# A minibinder against an Actinomycetes DUF4326 protein

The target is a DUF4326 domain-containing protein from Actinomycetes.

Target sequence: MPERIQRKRTAGWRKPEGAIYVGRPTKWGSPFVVGALADRRYMGLVEQIVIEDRAHSVRLYRDWLANPATCFMTGFYAIHPRLLDLSELAGHDLACWCPLDQPCHADVLLEIANA

Starting binder: GSYEEEEREALQVLAAAFKAGLSRNEAGRRALAVFFEPGEEEKYVSQFSDEEIEKIYQDMREQARLILGVEIQ

All structures and binding effects here are computed predictions, not measurements.

## Binder helix 4 and the target's Pro25–Lys27 loop

The bottom line on p.Asp59Thr/p.Gln63Leu is far poorer predicted binding than the starting design, our baseline. Binder Asp59 rests against target Thr26 and Lys27 and hydrogen-bonds to the Lys27 backbone, while binder Gln63 bonds to the backbone of target Pro25 and touches Ile79. Leucine's side chain cannot hydrogen-bond, which may matter, but the mutant cannot be placed reliably on the target.

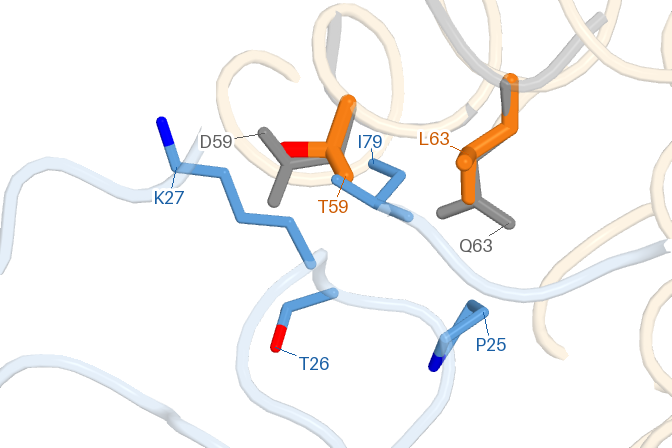
The p.Asp59Thr/p.Gln63Leu mutant overlaid on the baseline pose, with old side chains gray, new ones orange, and target Pro25, Thr26, Lys27 and Ile79 blue. The close-ups each come from a single predicted structure, whose polar contacts are dashed; the text counts only contacts that most of the models share.

Under p.Glu6Thr/p.Asp59Ser, the interface is expected to become much weaker. Threonine lacks the charge for helix 1's Glu6 salt bridge to target Arg24, and serine may be too short to reach the target's Lys27 backbone. No dependable binding mode emerges, and either substitution could be responsible.

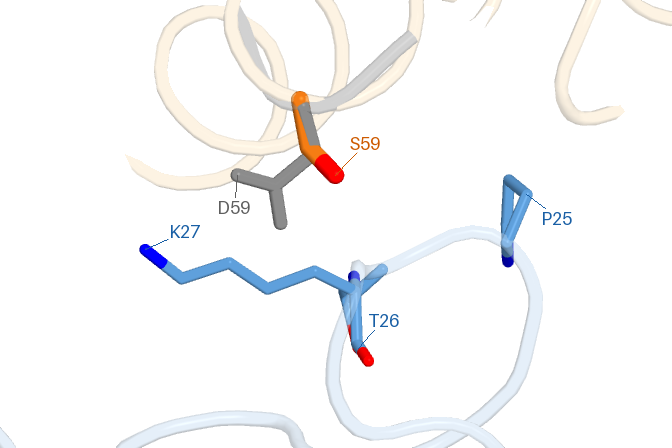
Binder p.Asp59Ser overlaid on the baseline pose, beside target Pro25, Thr26 and Lys27.

## Binder helices 1 to 3 and their loops

Predicted binding under p.Glu7Asp/p.Phe36Asp/p.Phe48Ile is severely impaired, with no convincing placement. Binder Glu7 pairs with target Arg24 in the baseline. Both loop phenylalanines lie against target Trp97, and Phe48 also meets target Arg7 and Tyr21. I suspect that losing two rings from this largely aromatic patch is costly.

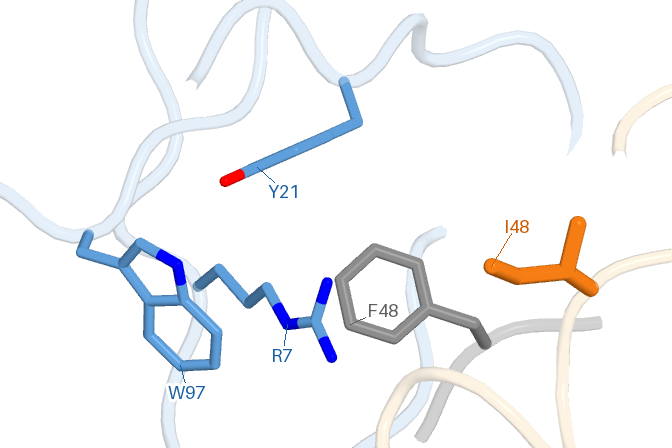
Binder p.Phe48Ile among target Arg7, Tyr21 and Trp97.

If I had to sum up the prediction for p.Tyr3Glu/p.Lys43Asp/p.Gln47Glu, it'd be much worse. Binder Tyr3 covers target Arg24, Pro31 and Ala78, and binder Lys43 touches target Thr10 and Ala11. Gln47, in helix 3, hydrogen-bonds to target Arg7 and the Lys8 and Thr10 backbone. Glutamate lacks glutamine's hydrogen-bond donor, a plausible problem, though the mutant's position is uncertain.

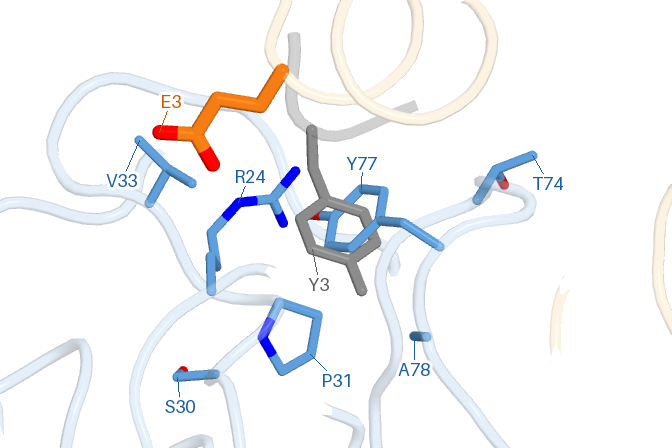
Binder p.Tyr3Glu near target Arg24, Pro31 and Ala78.

The verdict on p.Tyr3Phe/p.Glu7Ser/p.Phe48Ile is far poorer computed binding. The binder keeps its ring at position 3 but loses that hydroxyl, an acid facing target Arg24, and a ring against target Trp97. Without a trustworthy complex, I cannot trace the failure further.

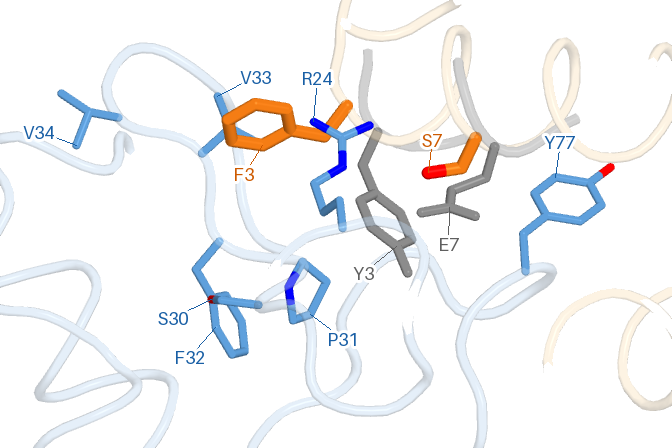
Binder p.Tyr3Phe/p.Glu7Ser overlaid on the baseline pose, near target Arg24, Pro31 and Tyr77.

With p.Glu4Gln/p.Glu7Ala/p.Leu32His, the modelled interface becomes far weaker. Binder Glu4 touches target Thr74, Glu7 supplies its salt bridge, and Leu32 in helix 2 only grazes target Arg24 and Pro25. These modest contacts don't readily explain why the mutant finds no clear placement.

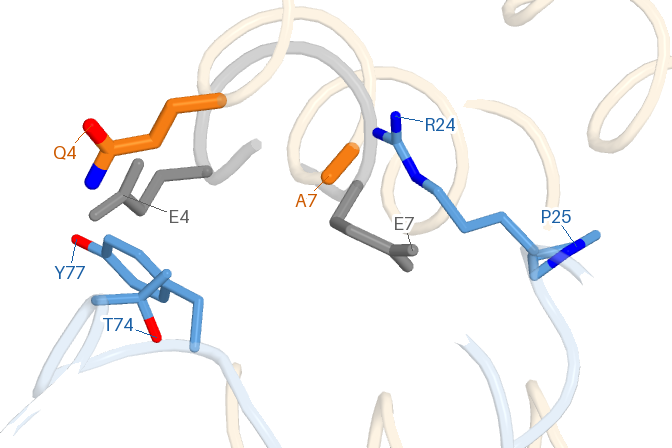
Binder p.Glu4Gln/p.Glu7Ala overlaid on the baseline pose, near target Arg24, Pro25, Thr74 and Tyr77.

Binding under p.Tyr3Glu/p.Glu40Asp/p.Gln47Glu is predicted to be greatly impaired, again without a reliable complex. Binder Glu40 has no consistent partner in the baseline, so suspicion falls on the recurring glutamates at positions 3 and 47, which replace a packed ring and a hydrogen-bonded amide.

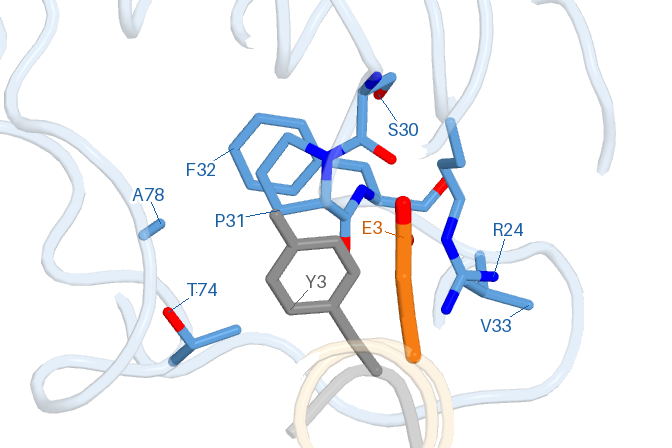
Binder p.Tyr3Glu overlaid on the baseline pose, near target Arg24, Pro31 and Ala78.

In short, p.Glu4Trp/p.Gln47Phe is predicted to be much worse. Tryptophan adds bulk near target Thr74. Phenylalanine might seem suited to target Trp13 and Trp97, which binder Gln47 lies against, but it cannot replace the amide's hydrogen bonds. The binding mode is unresolved, and the starting design remains the baseline.

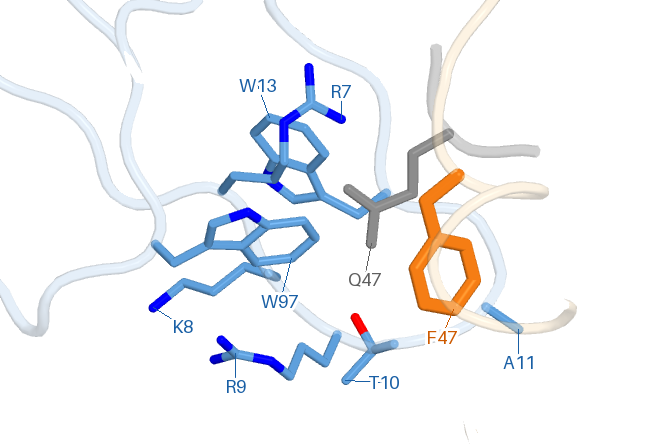
Binder p.Gln47Phe beside target Arg7 to Ala11, Trp13 and Trp97.

## Around target Arg9 and Trp97

The bottom line on p.Glu7Leu/p.Phe36Tyr/p.Lys55Gln is greatly improved predicted binding. Binder Tyr36 keeps the packing against target Trp97 and adds a hydrogen bond to it. Leu7 gives up the bridge to target Arg24, and neither it nor binder position 55 makes a lasting contact.

Elsewhere, binder Glu40 and Lys43 engage target Arg9, and binder Gln47 gains a backbone hydrogen bond with target Arg7. Lys43 leaves target Thr10 and Ala11, and binder Phe35 leaves target Arg24. The new hydroxyl is an attractive explanation, but it is never tested alone. All three substitutions enter the baseline.

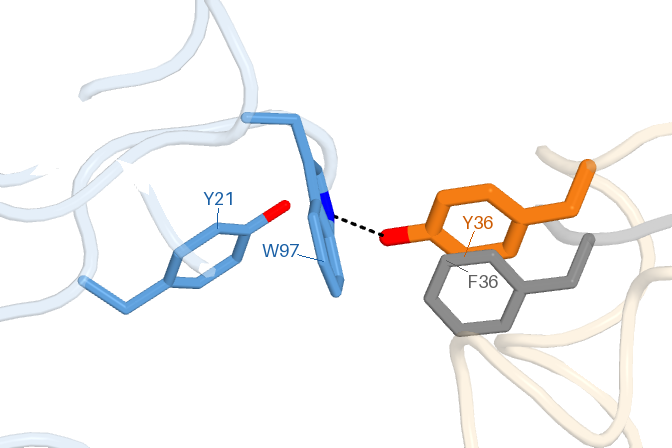
Binder p.Phe36Tyr beside target Tyr21 and Trp97.

Under p.Asp59Thr/p.Ile67Met, the interface is expected to become much weaker than this new baseline. Binder Ile67 sits against target Ala78 and Ile79 beforehand, and the mutant has no credible placement. Each mutant lacking binder Asp59 has fared poorly, suggesting that its bond to the target's Lys27 backbone matters.

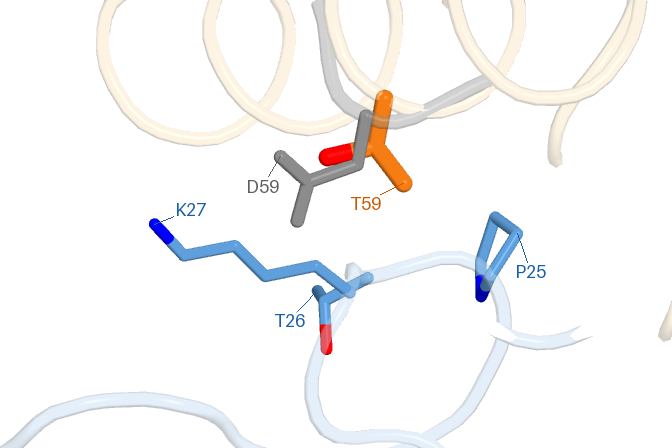
Binder p.Asp59Thr beside target Pro25, Thr26 and Lys27.

Computed binding under p.Arg8Asn/p.Lys43Glu/p.Phe48Ile is strongly impaired. Binder position 8 loses a marginal contact with target Phe76, and position 43 leaves target Arg9. Ile48 merely brushes target Arg7, giving up Tyr21 and Trp97, while neighbouring binder Gln47 loses contacts with target Arg7, Arg9 and Trp97. A branched side chain probably cannot fill the flat ring's place.

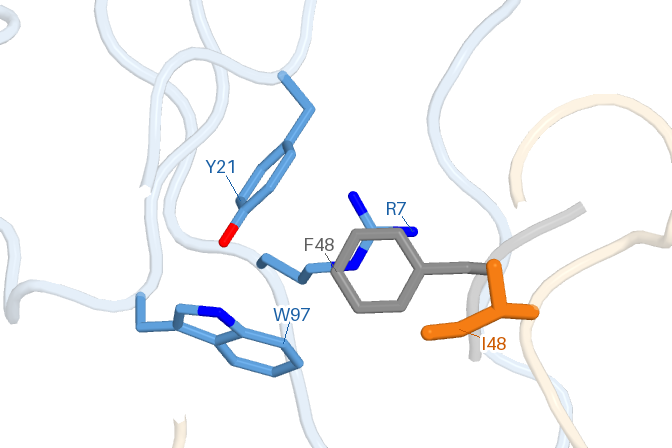
Binder p.Phe48Ile with target Arg7, Tyr21 and Trp97.

In a word, the prediction for p.Gln47Phe/p.Phe48Asp is worse. Binder Phe47 moves to target Ala11 and Gly12, without the glutamine's hydrogen bonds, and binder Asp48 trades aromatic packing for a salt bridge to target Arg7. Binder Tyr36 also loses its bond to target Trp97. New charge pairs, including binder Glu52 with target Lys15, may cushion the loss.

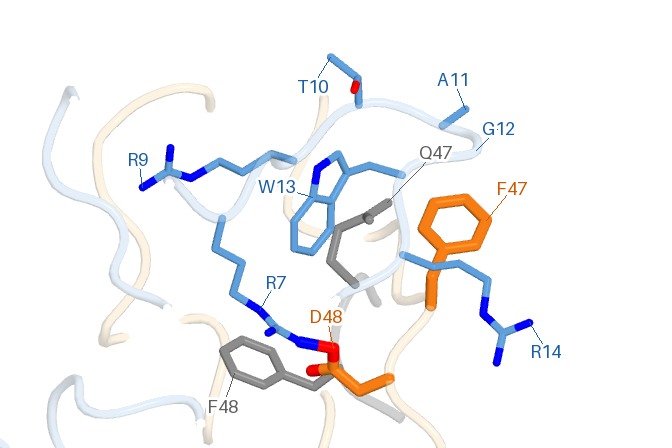
Binder p.Gln47Phe/p.Phe48Asp near target Arg7, Ala11 and Gly12.

For p.Glu4Leu/p.Glu40Ile/p.Phe48Leu, the upshot is far poorer predicted binding. In this baseline, binder Glu4 bonds to the target's Phe76 backbone and binder Glu40 pairs with target Arg9. Aliphatic side chains can do neither, and the ring at position 48 goes too. The resulting complex is too uncertain to interpret.

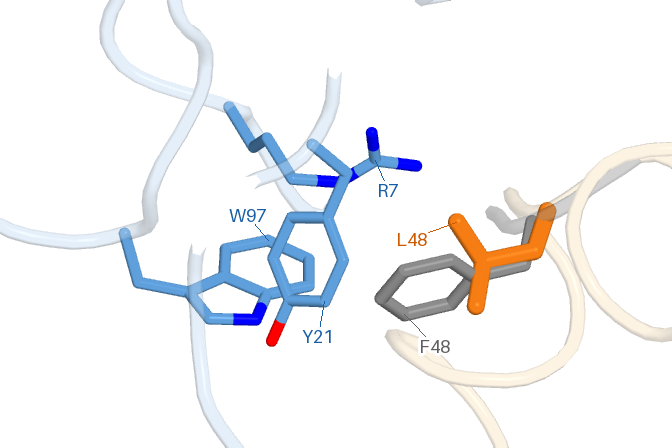
Binder p.Phe48Leu overlaid on the baseline pose, among target Arg7, Tyr21 and Trp97.

## Binder helix 4 and the target's Phe76–Ile79 loop

Under p.Tyr44Leu/p.Ile67Met, the interface is predicted to become stronger. Binder Leu44 retains the tyrosine's contacts with target Arg9 and Trp97. Met67 keeps target Ala78 and reaches Phe76 instead of Ile79, perhaps because its flexible chain fits well against a ring.

Binder Glu37 replaces Glu40 as the salt-bridge partner of target Arg9, and binder Lys43 bonds to that arginine's backbone, although Gln47 gives up some contacts. Neither substitution can take sole credit, and both join the baseline. Methionine's acceptance here also points to p.Asp59Thr as the likelier problem in their earlier pairing.

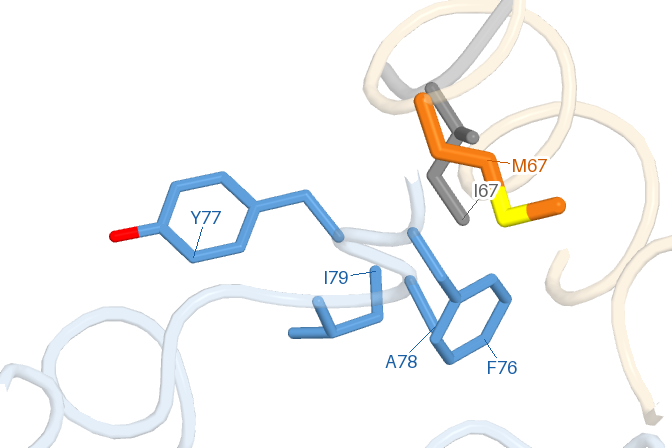
Binder p.Ile67Met beside target Phe76, Tyr77, Ala78 and Ile79.

Modelled binding under p.Gln47Tyr/p.Ile56Leu/p.Met67Asp is badly impaired, with no secure placement. The binder loses its amide at position 47, reshapes the Ile56 contact with target Pro25, and puts a charge where methionine meets target Phe76 and Ala78. Any of these could contribute.

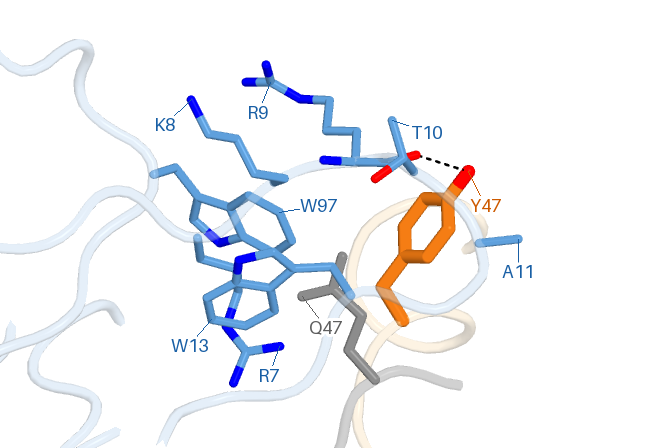
Binder p.Gln47Tyr beside target Arg7 to Ala11, Trp13 and Trp97.

My one-word summary of the prediction for p.Leu66Arg/p.Met67Gln is worse. Binder position 66 shifts from target Ile79 to Leu83. Gln67 keeps target Phe76, drops Ala78, and meets Tyr77, hydrogen-bonding to its backbone. Salt bridges elsewhere swap partners. The added bond apparently fails to repay the lost hydrophobic packing, and the baseline stands.

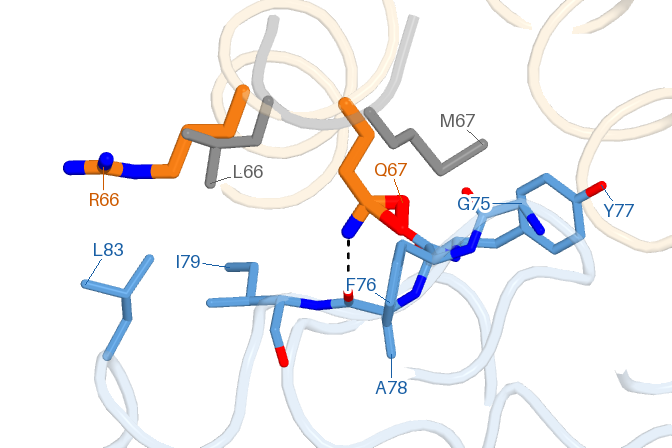
Binder p.Leu66Arg/p.Met67Gln near target Phe76, Tyr77, Ile79 and Leu83.

## The whole interface

The best design carries p.Glu7Leu/p.Phe36Tyr/p.Tyr44Leu/p.Lys55Gln/p.Ile67Met. Its interface is confidently modelled, and its predicted binding is far better than the starting design's.

Final binder: GSYEEELREALQVLAAAFKAGLSRNEAGRRALAVFYEPGEEEKLVSQFSDEEIEQIYQDMREQARLMLGVEIQ

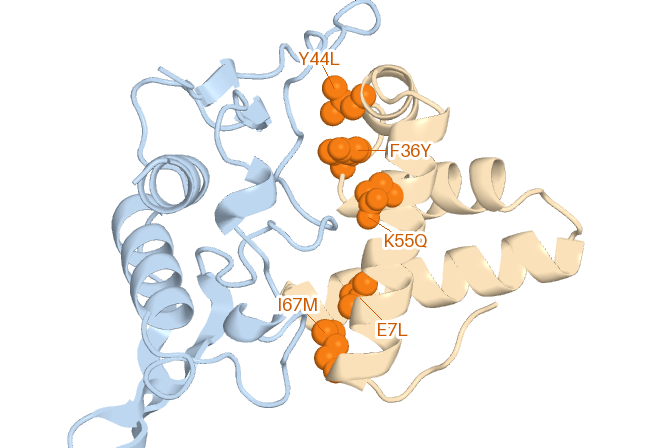
The final complex, with the target pale blue, the binder pale orange, and side chains that differ from the start as orange spheres.

Around target Trp97, the predictions favor aromatic rings at binder positions 36 and 48, with Tyr36 also offering a hydrogen bond, while leucine suffices at 44. Where the target's loops present backbone, they favor keeping the binder's polar Gln47, Asp59 and Gln63. Nonpolar packing completes the interface: binder Tyr3, Ile56 and Met60 lie against target Pro25, and binder Leu66 and Met67 along the target's Phe76–Ile79 loop.

The predictions argue against aromatics or glutamate at binder position 47, aliphatics or aspartate at 48, serine or threonine at 59, glutamate at 3, and polar residues at 66 and 67. Individual salt bridges look more negotiable, since the best design does without the one from binder Glu7. Every mutant combines substitutions, so each of these preferences remains an inference.